# Tuning a minibinder against a bacterial nucleotidyltransferase

The target is a bacterial nucleotidyltransferase.

Target sequence: MKKTKNGKEIIKILRQNYKVISNTYGVVSIAVFGSYAKNKQKKRSDIDIFVELKEKYKTFDNFMELKFFLEKIVGRKIDLLIKESIREELKSRIFKEAVYV

Starting binder: SEEEREFRRLDRELLLLFRIAVRAGSEEEVQEVLEEIRELFEENLDFAEDLVDELEKNIEQALNFKGADEAALERLKEIFDRVKKVAEEVLQ

Backbone model:
Amino acid sequence: MKKTKNGKEIIKILRQNYKVISNTYGVVSIAVFGSYAKNKQKKRSDIDIFVELKEKYKTFDNFMELKFFLEKIVGRKIDLLIKESIREELKSRIFKEAVYV
Amino acid sequence: SEEEREFRRLDRELLLLFRIAVRAGSEEEVQEVLEEIRELFEENLDFAEDLVDELEKNIEQALNFKGADEAALERLKEIFDRVKKVAEEVLQ
């Protein structure tokens, strides 16, 4: 891969795959945050994504399968967070910069 | 980068082995998988600490699931603690 995808390109890829993300992995909502959301990513930057999962899909196996699927379609390492696990002191900053799919 | 691609490959390999150990039905099976994980770390010393850190972060997300099966969470913690110990032994 010669060029680092930007946040806009990442969002496009996620939107193109939203049906699988939602139906297969039980994702209620998905957003990009961090450097990719702010268009300040560097070549080594991981893509920060948070999700909300339906209750039945809250398992370690499903979380990891989702993470691998996302990494496959975007072509880069994903730091995947569960929205409700984000520390309270970080929520305001993260949610303000987040770009929902 | 080549290093980034290699890390992702190793991260997935460690996760596969970890899940097998979590699902294992006997201590003998767990020990066999932990030995495979040891070999993975021994062959990839430069990545070992980062691989363990990544696994820990992913497990921590799962530990925050409300209403999750407590026994399943305890199993994740048990196997992770053993993987971490293996990494510590390899890196010493």

All structures and binding effects described here come from computation rather than experiment.

## 1. Arginine 12 to lysine

Q: What happens when arginine 12, on the binder's first helix, becomes lysine?

A: The replacement is predicted to be neutral. Lysine still touches target Phe68 but loses arginine's salt bridge to target Glu71, and binder Asp11 loses its bridge to target Lys67. These charge pairs appear to contribute little, and the starting design stays.

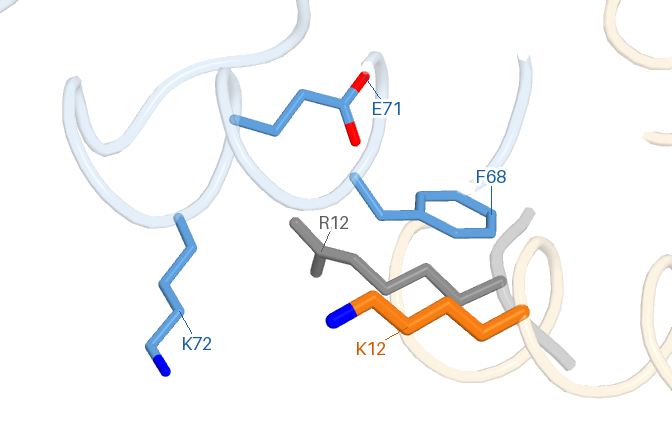
Arginine 12 (gray) to lysine (orange), with target Phe68, Glu71 and Lys72 in blue. Only one of the repeated predictions is pictured each time, with dashes for its possible hydrogen bonds; a bond that most other predictions lack is treated as absent in the text.

## 2. Isoleucine 59 to valine

Q: Does trimming isoleucine 59 to valine, on the binder's third helix, matter?

A: Predicted binding is stronger, and this mutant becomes the best design so far. Either side chain rests against target Phe60. Elsewhere, binder Lys66 gains a backbone hydrogen bond to target Lys58 and contact with Glu84, while binder Phe7 and Asp11 lose their links to target Lys77 and Lys67. Removing a methyl group may let the helix and following loop settle differently.

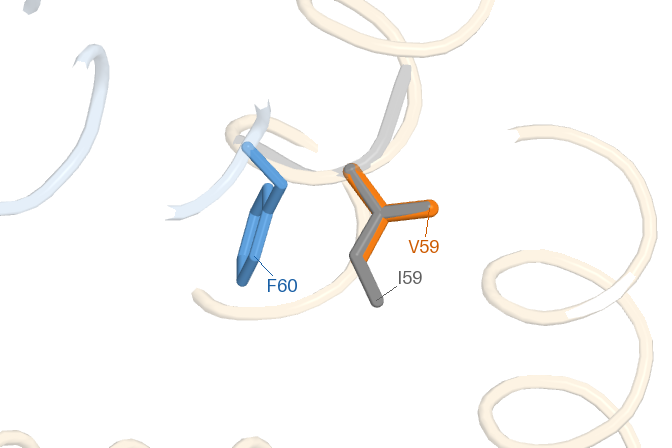
Isoleucine 59 to valine, beside target Phe60.

## 3. Phenylalanine 65 to aspartate

Q: With Val59 carried forward, how does phenylalanine 65 to aspartate fare in the loop after the binder's third helix?

A: It ranks far lower. The phenyl ring nestles among target Leu53, Lys58, Thr59, Phe63 and Ile82, of which aspartate keeps only Lys58 and Ile82. A backbone hydrogen bond to target Ser85 appears, but binder Gln61 and Lys66 lose hydrogen bonds. A short, charged group probably suits this largely nonpolar pocket poorly.

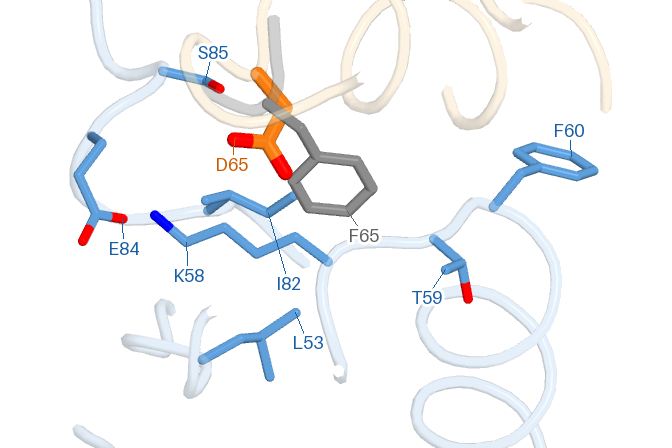
Phenylalanine 65 to aspartate, with target Leu53, Lys58, Ile82 and Ser85.

## 4. Phenylalanine 65 to tyrosine

Q: What if binder phenylalanine 65 becomes tyrosine, adding a hydroxyl?

A: This is predicted to be strongly deleterious. Tyrosine keeps most of the ring's neighbors and hydrogen bonds to the backbone of target Thr59, but loses target Phe63. Binder Gln61 also loses its bond to target Ser85. Accommodating the hydroxyl may pull the ring out of its best position.

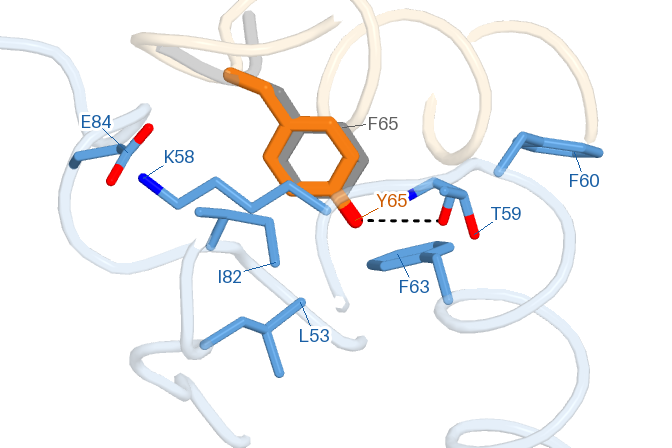
Phenylalanine 65 to tyrosine, among target Leu53, Thr59, Phe63 and Ile82.

## 5. Phenylalanine 65 to lysine

Q: How does the binder respond to changing phenylalanine 65 to lysine?

A: Predicted binding is much weaker. The mutant cannot be placed reliably on the target, so its contacts are unknown. Plausibly, a flexible, charged chain cannot stand in for a flat hydrophobic ring.

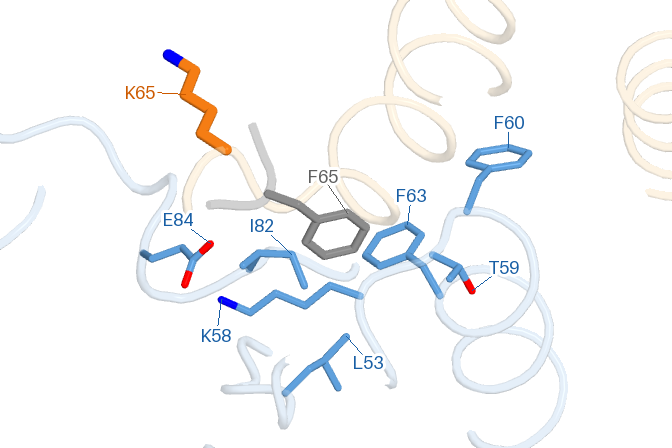
Phenylalanine 65 to lysine, overlaid on the earlier design's pose near target Leu53, Phe63 and Ile82.

## 6. Alanine 62 to phenylalanine

Q: What follows from enlarging alanine 62 to phenylalanine on the binder's third helix?

A: The replacement is predicted to diminish binding sharply. Alanine touches only target Phe60, whereas the ring also reaches Thr59, Phe63 and Ile82. Despite further gains elsewhere, binder Leu15 loses target Phe60, and binder Glu54 and Asn58 lose target Lys67. The added bulk seems to disturb the surrounding fit.

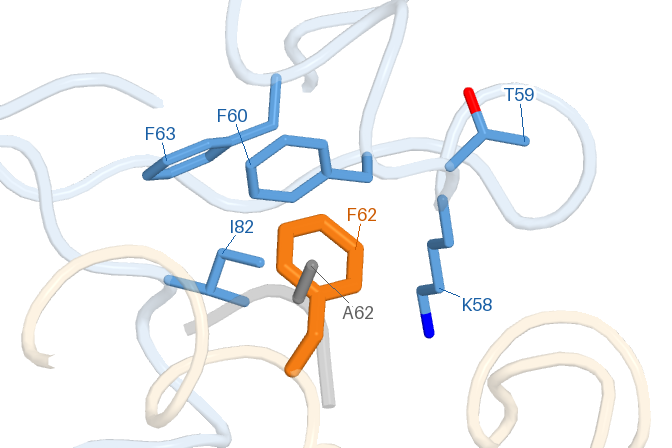
Alanine 62 to phenylalanine, with target Thr59, Phe60, Phe63 and Ile82.

## 7. Lysine 66 to alanine

Q: In the binder's loop, what is the effect of shortening lysine 66 to alanine?

A: It is predicted to be harmful. Lysine makes backbone hydrogen bonds to target Lys58 and Glu84 and lies against Glu84, while alanine merely grazes these residues and Glu55. The side chain may help hold the loop where its backbone can bond.

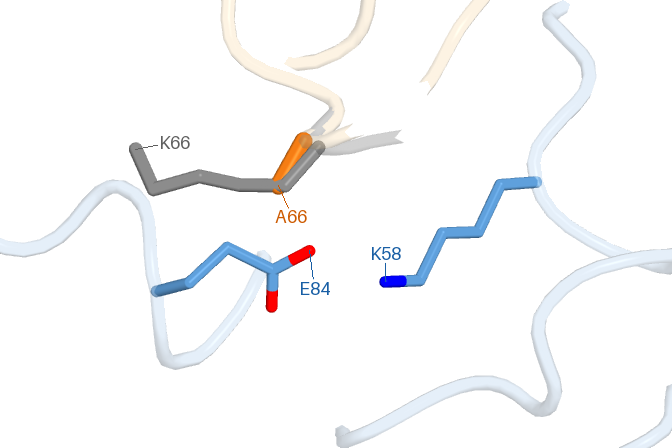
Lysine 66 to alanine, near target Lys58 and Glu84.

## 8. Lysine 66 to methionine

Q: What about binder lysine 66 to methionine, which is long but uncharged?

A: This mutant ranks lower than the best design so far. Methionine meets target Thr59 and Phe60 instead of Lys58 and Glu84, and the binder shifts position. Its first helix gains some contacts, but binder Leu15 leaves target Phe60 and binder Glu54 loses its bridge to target Lys67. Length alone apparently cannot replace lysine.

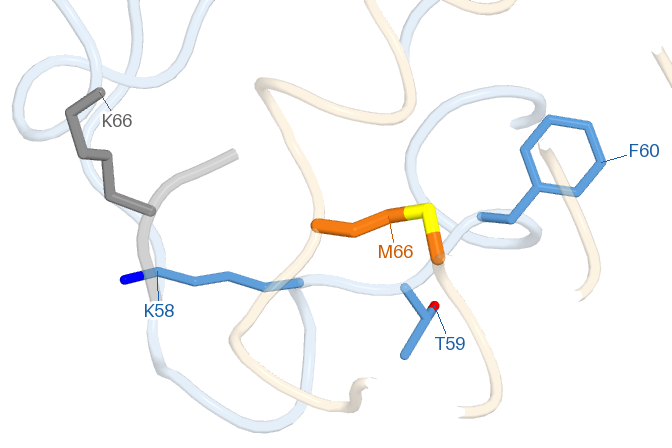
Lysine 66 to methionine, with the old binder overlaid on the new pose beside target Lys58, Thr59 and Phe60.

## 9. Asparagine 58 to aspartate

Q: Does changing asparagine 58 to aspartate, on the binder's third helix, alter the ranking?

A: It ranks about the same, so Asn58 stays. The similarly shaped aspartate keeps contact with target Phe63, Met64 and Lys67 and adds a salt bridge to Lys67. The cost of stripping water from the charge may cancel that gain.

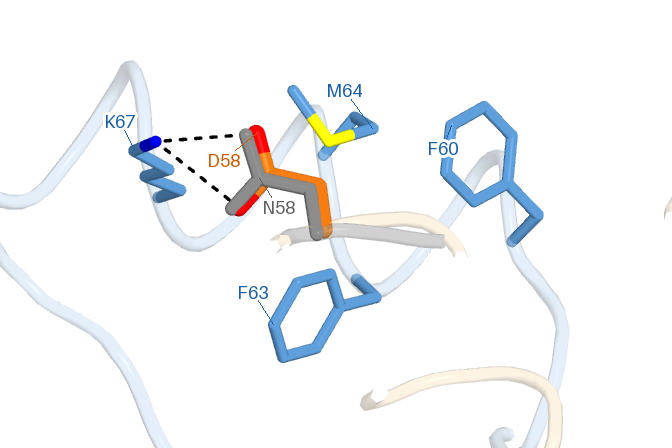
Asparagine 58 to aspartate, with target Phe63, Met64 and Lys67.

## 10. Phenylalanine 65 to tryptophan

Q: How does a larger ring fare when binder phenylalanine 65 becomes tryptophan?

A: Predicted binding is weaker, though the drop is smaller than for the other replacements here. Tryptophan retains target Lys58, Thr59, Phe63 and Ile82 but trades Leu53 for Phe60. Some contacts form elsewhere, yet binder Gln61 and Asn64 lose target Ser85, and binder Lys66 loses its bond to target Lys58. The pocket seems best matched to phenylalanine's size and nonpolar character.

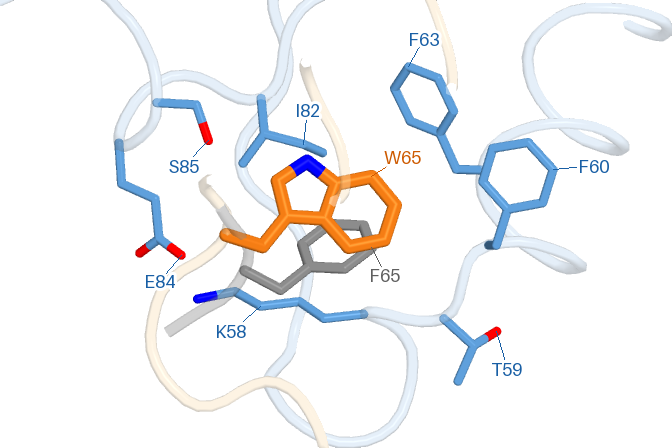
Phenylalanine 65 to tryptophan, among target Lys58, Thr59, Phe60, Phe63 and Ile82.

## 11. Arginine 12 to isoleucine

Q: Back on the binder's first helix, what does arginine 12 to isoleucine do?

A: It is predicted to be harmless, but brings no gain and is not kept. Isoleucine leans on target Phe68, as arginine and lysine do, which suggests that this contact needs no positive charge.

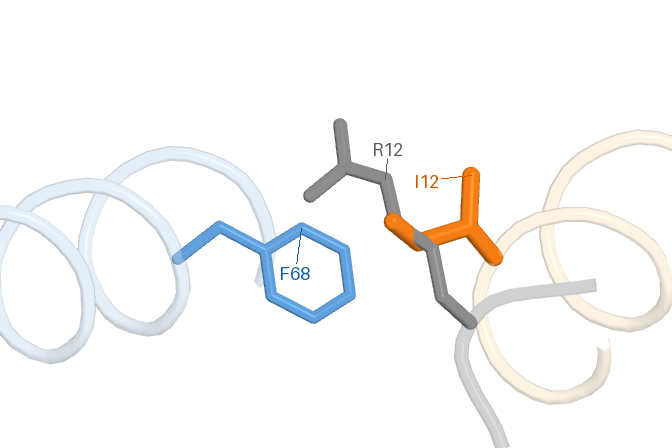
Arginine 12 to isoleucine, beside target Phe68.

## 12. Arginine 8 to lysine

Q: One helical turn away, what if binder arginine 8 becomes lysine?

A: Predicted binding is essentially unchanged, and Arg8 remains. In the best design so far, arginine only brushes target Glu71, Arg76 and Lys77, and lysine finds no lasting partner. There is probably little to lose here.

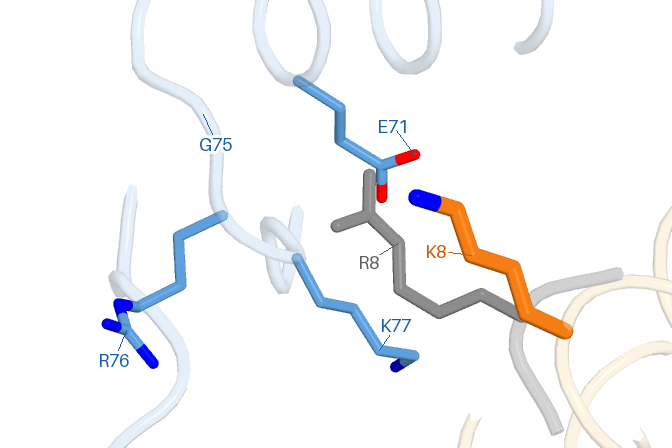
Arginine 8 to lysine, near target Glu71, Arg76 and Lys77.

## 13. Asparagine 64 to methionine

Q: At the end of the binder's third helix, how does asparagine 64 to methionine fare?

A: It is predicted to be beneficial and joins Val59 in the best design so far. Both the polar amide and the more hydrophobic methionine sit against target Ser85, so the contacts do not explain the gain.

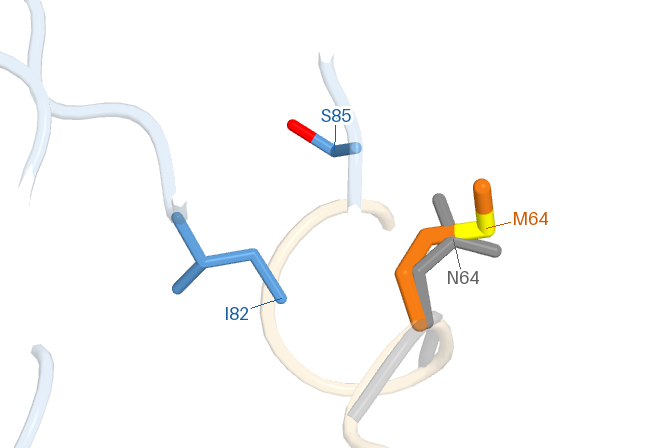
Asparagine 64 to methionine, with target Ile82 and Ser85.

## 14. Glutamine 61 to aspartate

Q: On the same binder helix, what comes of changing glutamine 61 to aspartate?

A: The mutant ranks far lower. Glutamine lies along target Phe63 and Leu81 and hydrogen bonds to Ser85 and the backbone of Ile82. Aspartate retains only Phe63. Binder Asn58 also loses packing against target Phe63 and Lys67, though it gains a hydrogen bond to the latter. Aspartate is shorter and lacks the amide's hydrogen bond donor, which likely accounts for the drop.

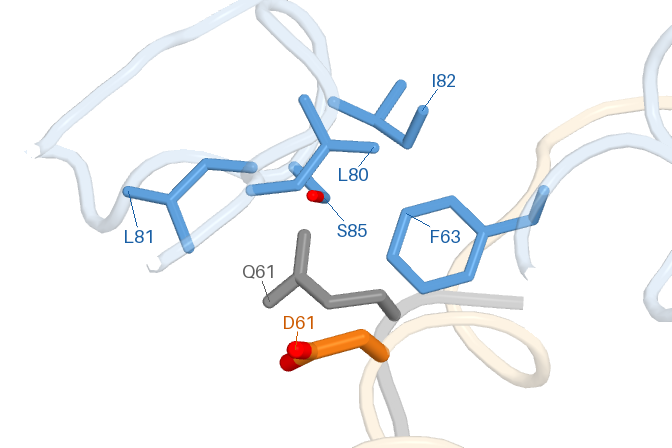
Glutamine 61 to aspartate, with target Phe63, Leu81, Ile82 and Ser85.

## 15. Leucine 15 to tyrosine

Q: What happens when leucine 15, on the binder's first helix, becomes tyrosine?

A: The replacement is predicted to boost binding and is carried forward with Val59 and Met64. Tyrosine keeps leucine's contacts with target Phe60, Met64 and Phe68 and adds a hydrogen bond to target Glu65. Binder Glu4 engages target Arg76 and Lys77, and binder Phe7 regains Lys77, although binder Arg19 loses its bridge to target Asp61. A ring with a polar tip appears to suit this hydrophobic patch with its acidic rim.

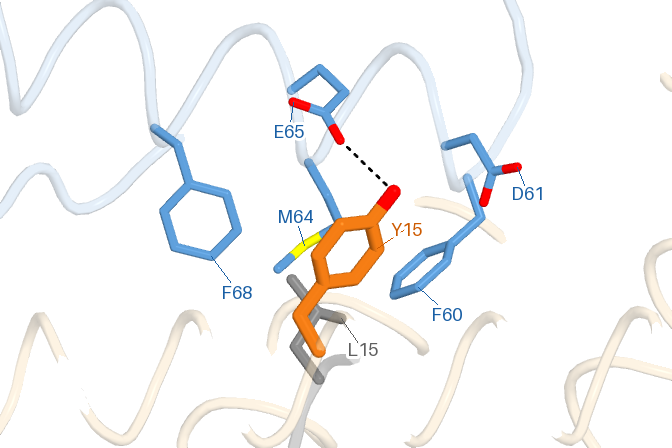
Leucine 15 to tyrosine, with target Phe60, Met64, Glu65 and Phe68.

## 16. Arginine 23 to glutamate

Q: Farther along that binder helix, does the charge reversal of arginine 23 to glutamate matter?

A: It is predicted to be neutral and is not adopted. A salt bridge with target Asp61 gives way to neighboring negative charges, while binder Tyr15 gains a hydrogen bond to Asp61. That bond may compensate, or the bridge may be worth little.

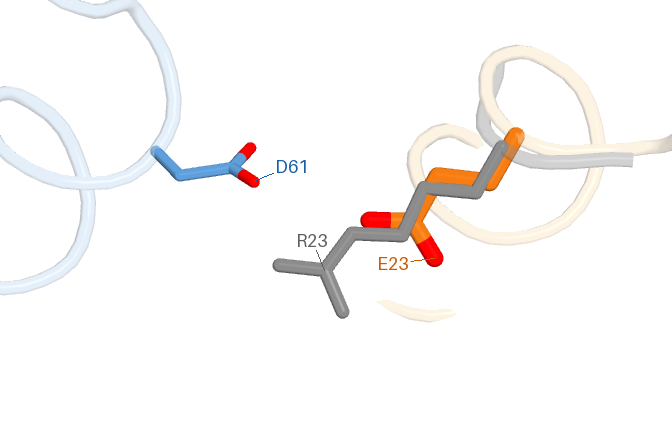
Arginine 23 to glutamate, beside target Asp61.

## 17. Serine 1 to glutamine

Q: What does serine 1 to glutamine do at the binder's amino terminus?

A: The ranking hardly moves, so Ser1 stays. Serine has no stable contact with the target, and glutamine only skims target Arg76, probably too lightly to matter. Binder Tyr15 again gains a bond to target Asp61 without evident benefit.

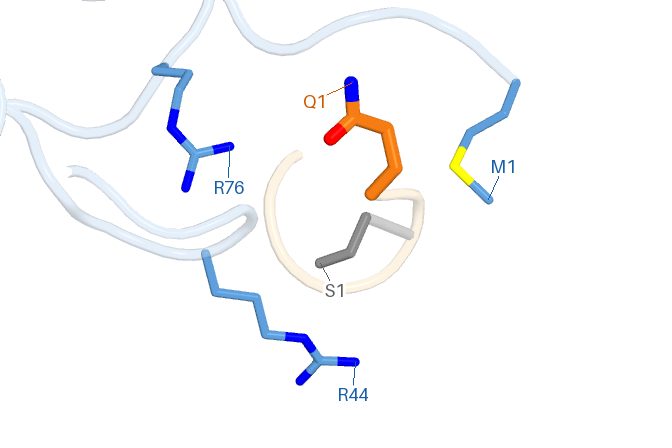
Serine 1 to glutamine, with target Met1, Arg44 and Arg76.

## 18. Glutamine 61 to phenylalanine

Q: How does glutamine 61 to phenylalanine fare on the binder's third helix?

A: Predicted binding is far weaker. The ring still touches target Phe63 and Leu81 but cannot make glutamine's hydrogen bonds to Ile82 and Ser85. Binder Met64 also loses target Ser85, and binder Phe65 loses target Leu53. Together with the aspartate mutant, this suggests that the position needs both reach and hydrogen bonding.

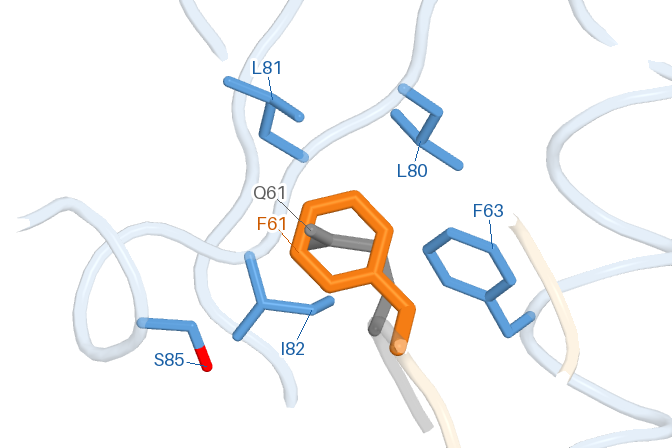
Glutamine 61 to phenylalanine, with target Phe63, Leu81, Ile82 and Ser85.

## 19. Arginine 23 to tyrosine

Q: What is the effect of arginine 23 to tyrosine on the binder's first helix?

A: It ranks about level with the best design so far and is not kept. Tyrosine touches and hydrogen bonds to target Asp61 in place of the salt bridge. Binder Arg19 switches its bridge from target Glu65 to Asp61, and binder Tyr15 loses its bond to Glu65. These polar partners seem able to rearrange at little cost.

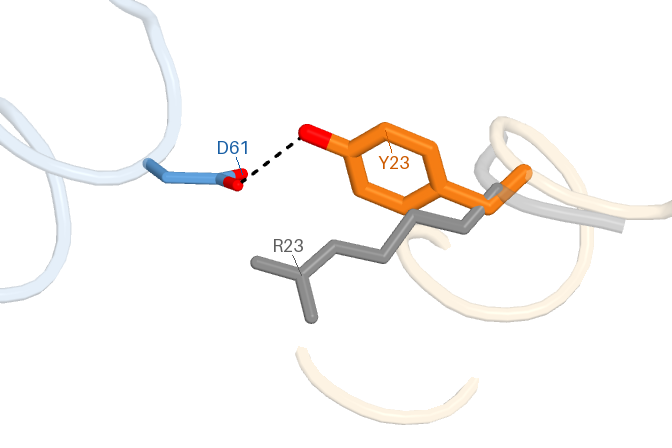
Arginine 23 to tyrosine, beside target Asp61.

## What this target wants from a binder

The best design overall combines isoleucine 59 to valine, asparagine 64 to methionine and leucine 15 to tyrosine. It ranks far higher than the start, and its interface is predicted with confidence.

Final binder: SEEEREFRRLDRELYLLFRIAVRAGSEEEVQEVLEEIRELFEENLDFAEDLVDELEKNVEQALMFKGADEAALERLKEIFDRVKKVAEEVLQ

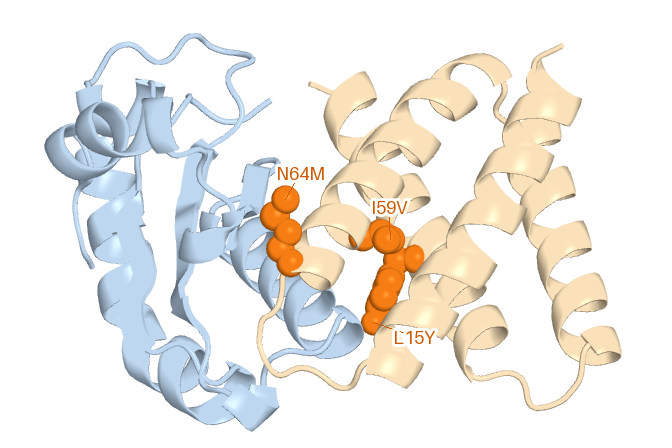
The final complex, with the target pale blue, the binder pale orange and the side chains that differ from the start as orange spheres.

The predictions favor a binder that covers the hydrophobic surface around target Phe60, Phe63, Met64 and Phe68 and hydrogen bonds along its edges. The most demanding binder positions lie in the third helix and following loop. Among the residues tried, these call for phenylalanine at 65 to fill the pocket by target Leu53 and Ile82, glutamine at 61 to bond with target Ile82 and Ser85, a small alanine at 62, and lysine at 66. The predictions also prefer a compact valine at binder position 59, methionine at 64, and tyrosine at 15, which combines packing with a bond to target Glu65.

Binder positions 1, 8, 12 and 23 tolerate the replacements tried, as does 58 with aspartate, and individual salt bridges there appear to matter little. What the predictions disfavor is charge, a hydroxyl or a larger ring at binder position 65, bulk at 62, and giving up Gln61 or Lys66, even when the mutant gains new contacts in return.